# Side-chain requirements for a minibinder against a YbjN domain protein

A binder for this site on the YbjN domain-containing protein from Bacillales must cover aromatic and aliphatic side chains on a set of β-strands while accommodating the acids, bases and amides among them. Burying nonpolar surface is generally favorable, but polar groups that lose their water need replacement partners.

Target sequence: MSNVAEFRDFLTSEKIYMNELNEDGTTFFRAEQKLKDGWKVLLVFAFNQDENVADLFCFNVAELKNPDKMQAVHTLLNEYNANFRYSKLYEENGTISIRYSYSIEGEFIPDLAFRKLIMLLETAQQVYPRLMEVIWS

Starting binder sequence: GLKEKVLRFEATDDDIRELADLLSPDEQKQLIKAASKAAAEAPGSQKARDFMARFHFTLVDHVPEDMQDQVREWAYLSNYLANRQ

Predicted starting complex, target first:
Amino acid sequence: MSNVAEFRDFLTSEKIYMNELNEDGTTFFRAEQKLKDGWKVLLVFAFNQDENVADLFCFNVAELKNPDKMQAVHTLLNEYNANFRYSKLYEENGTISIRYSYSIEGEFIPDLAFRKLIMLLETAQQVYPRLMEVIWS
Amino acid sequence: GLKEKVLRFEATDDDIRELADLLSPDEQKQLIKAASKAAAEAPGSQKARDFMARFHFTLVDHVPEDMQDQVREWAYLSNYLANRQ
Repeated sequence: MSNVAEFRDFLTSEKIYMNELNEDGTTFFRAEQKLKDGWKVLLVFAFNQDENVADLFCFNVAELKNPDKMQAVHTLLNEYNANFRYSKLYEENGTISIRYSYSIEGEFIPDLAFRKLIMLLETAQQVYPRLMEVIWS
Repeated sequence: GLKEKVLRFEATDDDIRELADLLSPDEQKQLIKAASKAAAEAPGSQKARDFMARFHFTLVDHVPEDMQDQVREWAYLSNYLANRQ
């Protein structure tokens, strides 16, 4: 059974909904989630064509529309990146997102893979208040 | 015209903004579908991948609010596909 199929079966067995899309050799599993204050983020789990690399994302943690705040936000992201062991925070195209990628070596363990995705959501929840303070200060 | 530039992956950001502002929401949906189809018919084209990412990010602020979440998601996924290694 492919790693994609194992992950799909895991989500089904746990009654977790993620929308599945295959495009250009990549299989995406996608779900919107709300942070405690109601802000919406997008969780994505991506398998490459060979299903031996996983790219995980929590997109749209914050939106940065004021260019005067760009340096302060980048400084804060650098401080977070120095302290988080796994989560990588970044700004791109005016949005702040979080990513984590790993090689799938040996047996694929869907429960562990899903918990890595949840780690990104927890990171988003943790950093969101300070991001808002800096963006809107 | 501007639509043909989009379908050839040659439209500038200004071309995309101008075209989007001339189109109704239904026509914007059809443009997105047509561009996606053109990109699907050009497999392996880095030009098409780079364009689709820029197209969606440029388009987000020029579609109605109830379409913006979906276009933003397409922007993120298109950008991933354009930049994966």

The 85-residue minibinder initially meets the target mainly through helix 5. Each variant is compared with the parent sequence, meaning the best design up to that point, and all substitutions are in the binder. The structures are predictions, and every binding outcome is inferred from them rather than measured.

## 1. A53→Q + F57→Q + E73→A + Y76→L

On binder helix 4, A53 has no persistent partner and F57 rests against target N93. On helix 5, E73 forms a salt bridge with target R30 and touches L42, while Y76 lies against target F59 and hydrogen-bonds to N60. The predicted effect is positive, and all four substitutions are carried forward.

Q53 now meets target N93 and G94, Q57 meets target K65, and L76 sits against target F59 and T95. A73 only grazes its former partners. Elsewhere, binder K29 and K33 gain salt bridges to the target's E23/D24 patch, as binder R49 and R84 lose theirs. This comparison cannot credit any single substitution.

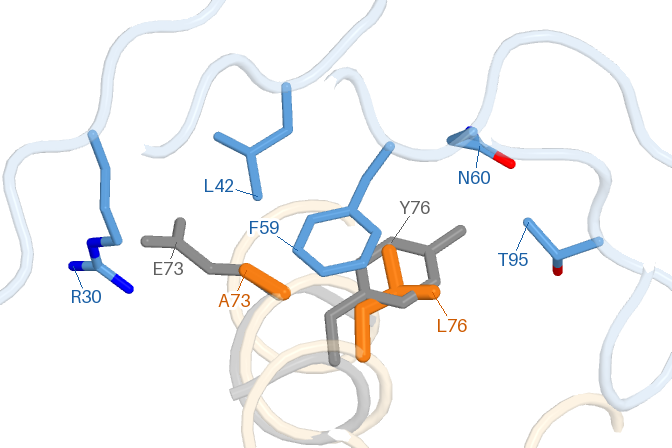
Y76→L and E73→A, with old side chains in gray, new ones in orange, and target R30, L42, F59, N60 and T95 in blue. In every panel, a dashed line is a polar contact in that particular model; a bond that most other predictions lack is treated as absent in the text.

## 2. N79→Q

N79 on helix 5 hydrogen-bonds to target E92, and glutamine extends its amide by a methylene. The predicted effect is negative, so asparagine stays. Q79 bonds to target N93 instead, suggesting that the shorter side chain better positions the amide for the carboxylate.

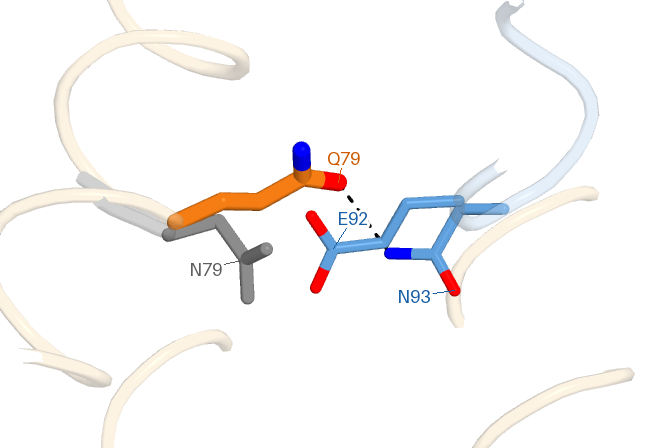
N79→Q beside target E92 and N93.

## 3. K33→Y + N79→Y + Y80→Q + R84→Q

K33 on helix 3 pairs with target E23 and D24, and N79 bonds to target E92. Y80 on helix 5 covers target F28, A46 and F57 and bonds to D55, while loop residue R84 bonds to target T26 and the D24 backbone.

With a strongly negative predicted effect, the variant is discarded. It cannot be placed reliably on the target. Losing positive charges and a well-buried ring could explain this, although their contributions are inseparable.

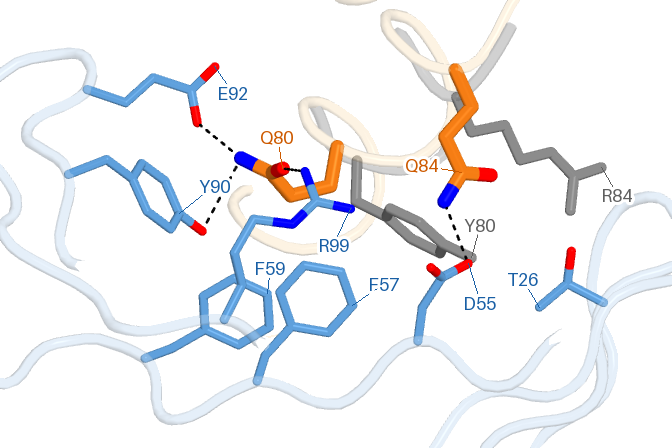
Y80→Q and R84→Q with target residues including T26, D55 and F57.

## 4. Q53→F

An aromatic ring replaces the helix 4 amide that touches target N93 and G94. Here the predicted effect is positive, and F53 enters the parent sequence. It keeps those contacts and reaches target M70, plausibly burying more nonpolar surface. Binder H56 also meets target N93 and binder D61 pairs with target K65, though N79 loses its hydrogen bond to target E92.

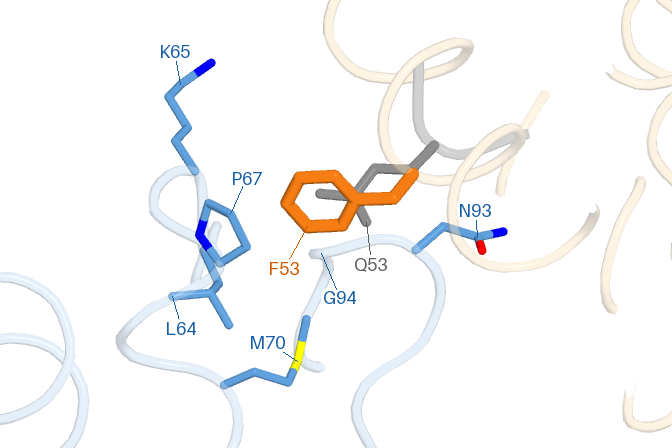
Q53→F among target residues including K65, M70, N93 and G94.

## 5. L76→Y

L76, which lies against target F59 and T95, reverts to the starting tyrosine. The predicted effect is strongly negative, and leucine is retained. No dependable binding mode emerges, so contacts offer no explanation. The larger side chain may fit poorly in this particular parent sequence.

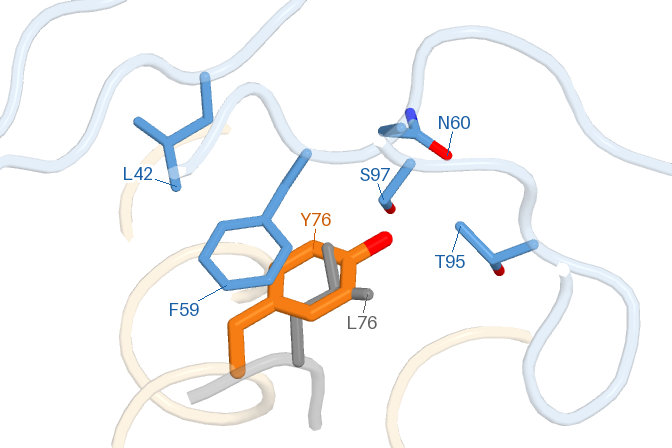
L76→Y near target L42, F59, N60, T95 and S97.

## 6. A73→E

A73 only brushes target R30 and L42, and this substitution restores the original acid. The change is rejected, its predicted effect being strongly negative. The binder's placement becomes uncertain, which suggests that a complementary charge nearby is insufficient in this sequence context.

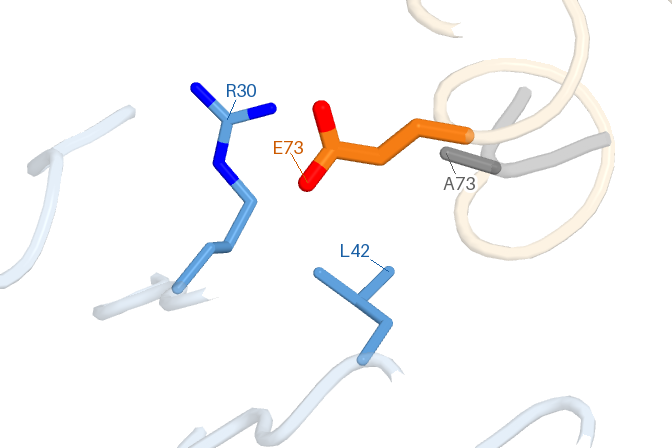
A73→E beside target R30 and L42.

## 7. Q57→F

Binder Q57, in contact with target K65, returns to phenylalanine. The predicted effect is large and negative, so glutamine remains. There is no trustworthy complex to inspect, but a flexible amide may suit these polar target loops better than a rigid, nonpolar ring.

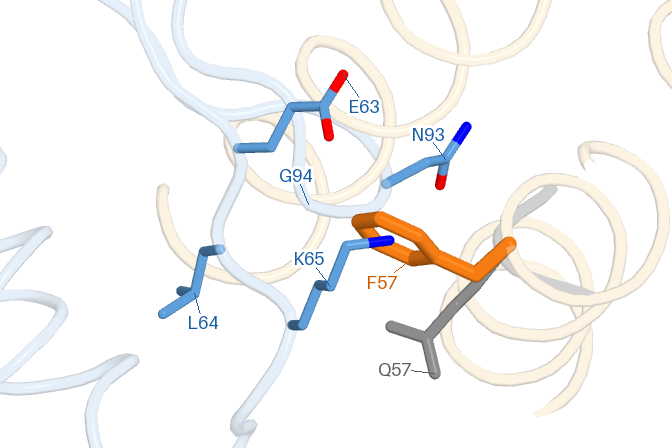
Q57→F near target E63, K65 and N93, with the variant laid onto the earlier design's pose.

## 8. F53→A + A73→E + L76→Y

Three positions revert together. F53 touches target M70, N93 and G94, A73 grazes target R30 and L42, and L76 contacts target F59 and T95. The predicted effect is positive, making this the new parent sequence.

A53 touches target N93, E73 recovers its salt bridge to target R30, and Y76 lies against target F59 and T95 while bonding to N60. E73 and Y76 are each unfavorable when restored alone beside F53, so they may need each other, the smaller residue at 53, or both. The sequence now differs from the start only by F57→Q, which isolates that substitution as a predicted gain.

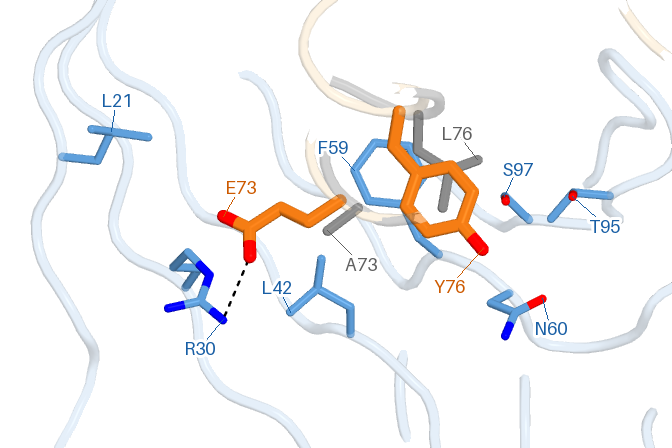
L76→Y and A73→E with target residues including R30, L42, F59 and N60.

## 9. R72→H + L77→V + N79→Y + L81→H

Along helix 5, R72 pairs with target E63, L77 covers target F28 and V44, N79 touches target E92, and L81 meets target E23 and F28. Together the substitutions have a strongly negative predicted effect, and none is kept. The complex is too uncertain to assign contacts. Poorer nonpolar coverage of target F28 and loss of the arginine charge are possible causes.

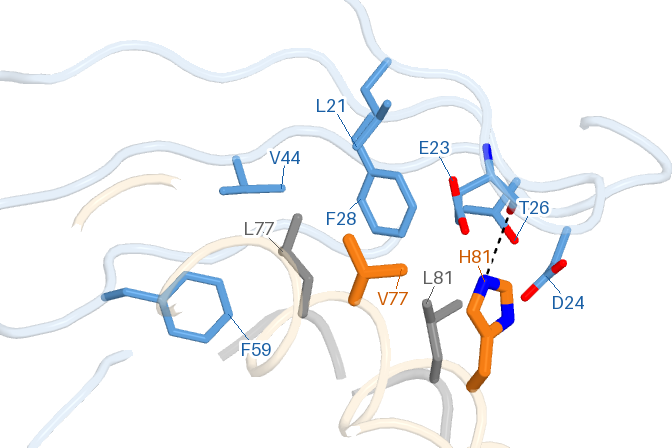
L81→H and L77→V near target residues including E23, F28 and V44.

## 10. L81→F

L81 rests against target E23 and F28, and phenylalanine adds bulk while remaining nonpolar. The predicted effect is strongly negative, leaving leucine in place. F81 contacts target E23, D24 and T26, and both it and binder Y80 lose touch with target F28. The ring apparently cannot occupy leucine's space and settles on more polar surface.

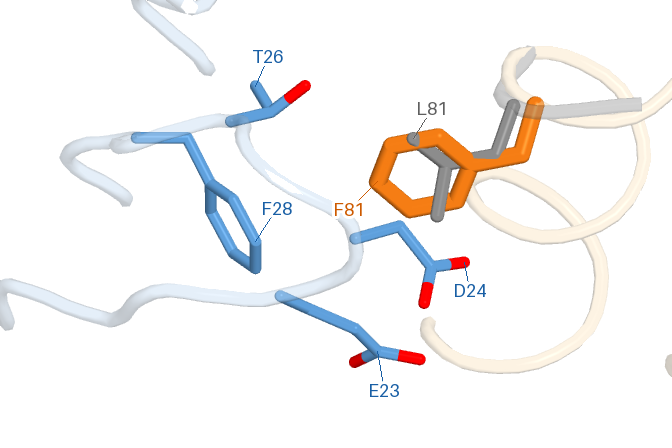
L81→F with target E23, D24, T26 and F28.

## 11. H56→F + Q57→N + Q85→R

In this parent sequence, H56 on helix 4 grazes target N93 and T95, Q57 lightly touches target K65, and terminal Q85 has no lasting partner. The set is dropped after a strongly negative predicted effect.

F56 and R85 make no persistent contact, and N57 only brushes target N93. Binder K29 and K33 lose their salt bridges, while binder G44 and R49 engage target D24 and binder E73 approaches the like-charged target E32. These distant changes suggest an unfavorable shift of the whole binder.

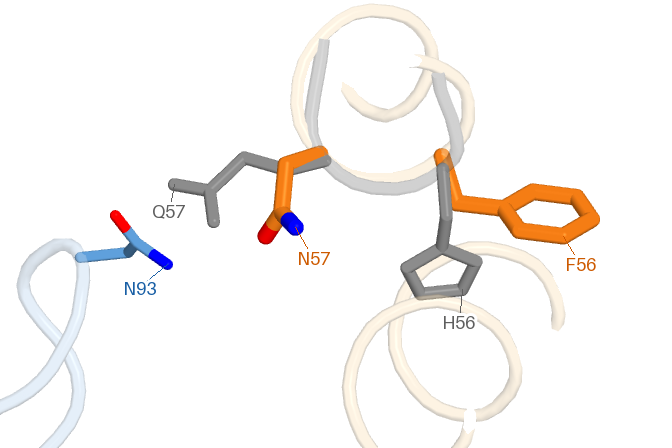
Q57→N and H56→F near target N93, with the old binder laid onto the new pose.

## 12. D69→L

D69 on helix 5 forms a salt bridge with target K40 but also lies near the acidic target E32. Leucine has a positive predicted effect and joins the parent sequence. It rests against the same residues, and binder Y76 gains hydrogen bonds to target T95 and the N60 backbone. Relieving repulsion while covering the aliphatic stems of these charged side chains probably outweighs the lost salt bridge.

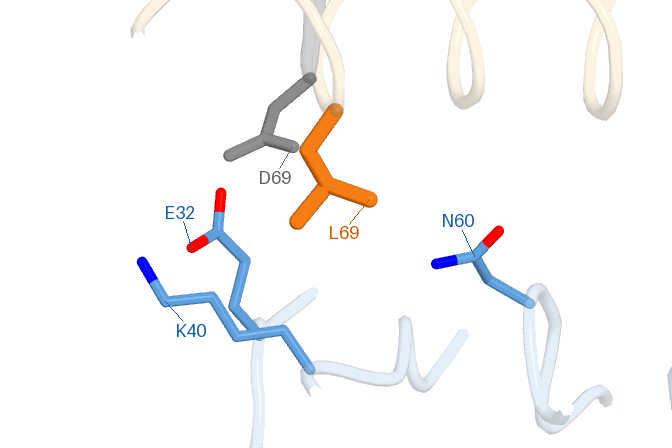
D69→L beside target E32, K40 and N60.

## 13. K29→Y + K33→H + H56→R

On helix 3, K29 pairs with target E23, and K33 with target E23 and D24. H56 contacts target N93. The predicted effect is strongly negative, and the parent sequence stands. Y29 has no stable partner, H33 offers only a hydrogen bond to target D24, and R56 scarcely reaches target N93. Lost charge complementarity is a likely contributor, though it is not isolated.

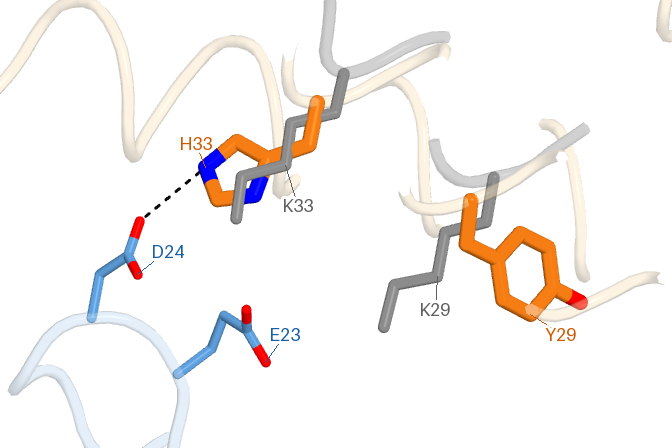
K33→H and K29→Y with target E23 and D24.

## 14. H56→L + Q57→N + L77→W + R84→K

H56 and Q57 contact target N93 and K65 respectively, L77 covers target F28 and V44, and R84 bonds to target T26 and the D24 backbone. A large negative predicted effect excludes this combination, for which no reliable arrangement is found. Tryptophan may crowd the leucine's space, but the other substitutions could equally be responsible.

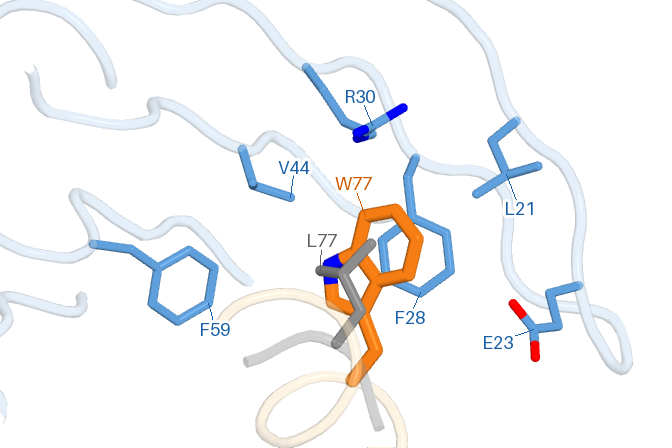
L77→W among target residues including F28, R30, V44 and F59.

## 15. R49→D + A53→F + H56→Y + L69→D

On helix 4, A53 and H56 lie against target N93, which R49 only skims. L69 contacts target E32 and K40. The predicted effect is strongly negative, and nothing is carried forward. With the binder's position unresolved, the cause is uncertain. D69 reverses an earlier gain, and F53 may be incompatible with binder E73 and Y76.

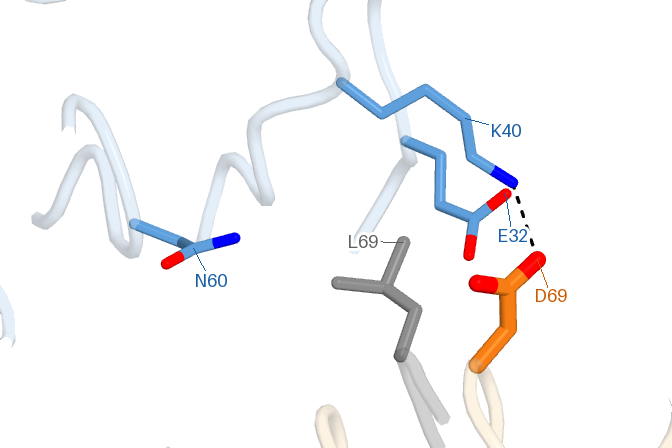
L69→D beside target E32, K40 and N60.

## 16. Y76→E

Y76 lies against target F59 and hydrogen-bonds to target T95 and to the side chain and backbone of N60. For glutamate, the predicted effect is strongly negative, so tyrosine is kept. E76 still touches target F59 but loses the hydrogen bonds and sits near target E92, where repulsion probably compounds the loss of the ring.

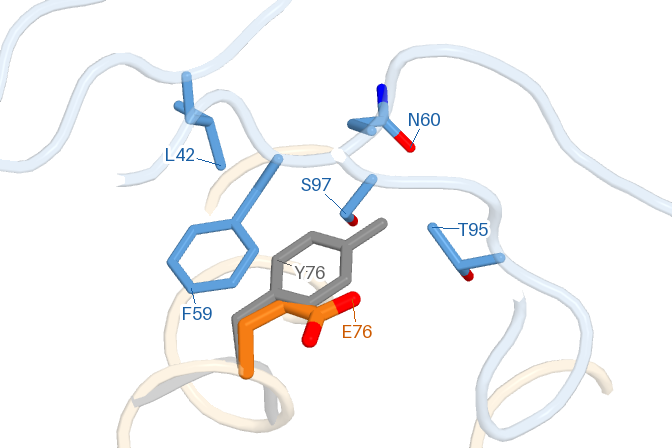
Y76→E with target L42, F59, N60, T95 and S97.

## 17. Y76→F

This substitution removes only the hydroxyl through which Y76 bonds to target N60 and T95. Again the predicted effect is strongly negative, and tyrosine remains. F76 settles against target V44, F57 and F59, while binder A53 and H56 leave target N93 and binder K29 loses its salt bridge. In this parent sequence, the hydroxyl appears to help position both the ring and the binder.

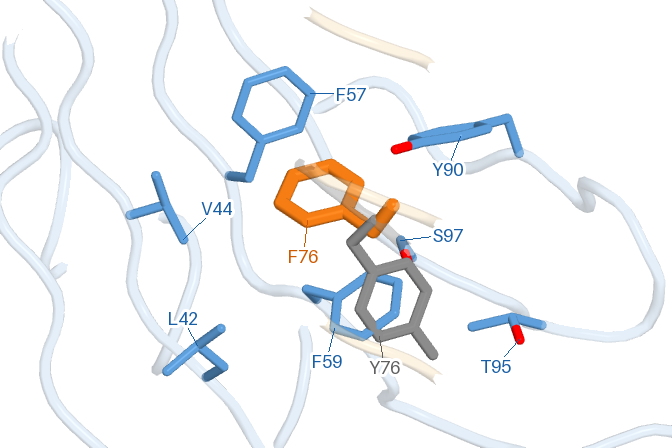
Y76→F among target residues including V44, F57, F59 and T95.

## 18. T12→S

T12 lies in a binder loop without persistent target contact, and serine removes a methyl group. The predicted effect is essentially neutral, and the parent sequence is unchanged. S12 likewise has no partner, which probably explains the indifference.

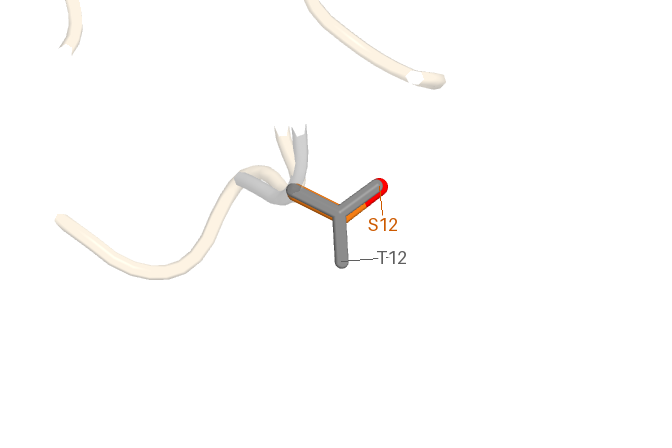
T12→S, with no target residue close enough to be drawn.

## The final design and the target's preferences

The best design overall is variant 12, which carries F57→Q + D69→L relative to the start. Its predicted improvement over the starting binder is large, and its interface is modelled with confidence.

Final binder sequence: GLKEKVLRFEATDDDIRELADLLSPDEQKQLIKAASKAAAEAPGSQKARDFMARFHQTLVDHVPEDMQLQVREWAYLSNYLANRQ

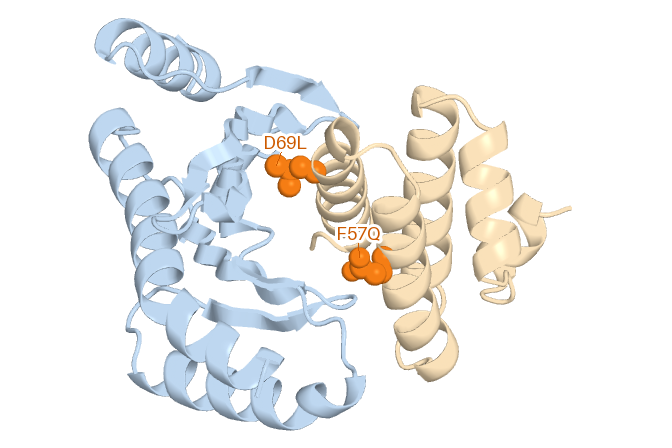
The final complex, with the target in pale blue, the binder in pale orange, and side chains that differ from the start as orange spheres.

The predictions favor an interface carried by binder helix 5. Leucines at 77 and 81 cover target F28, while tyrosines at 76 and 80 combine ring burial with hydrogen bonds, the former to target N60 and T95 and the latter to target D55. A short amide at 79 suits target E92, and leucine is preferred to aspartate at 69, beside the opposing charges of target E32 and K40. On helix 4, glutamine is favored over phenylalanine at 57.

Around this core, the favored model pairs binder K29 and K33 with the target's E23/D24 patch, R72 with target E63, E73 with target R30, and R84 with target T26 and the D24 backbone. Support for these pairings comes from contacts and combined substitutions, so their individual weights are unknown.

The predictions disfavor a bulky ring at 81, a longer amide at 79, and an acid or a ring without its hydroxyl at 76. They also favor choosing positions 53, 73 and 76 as a set, with alanine, glutamate and tyrosine the best combination examined.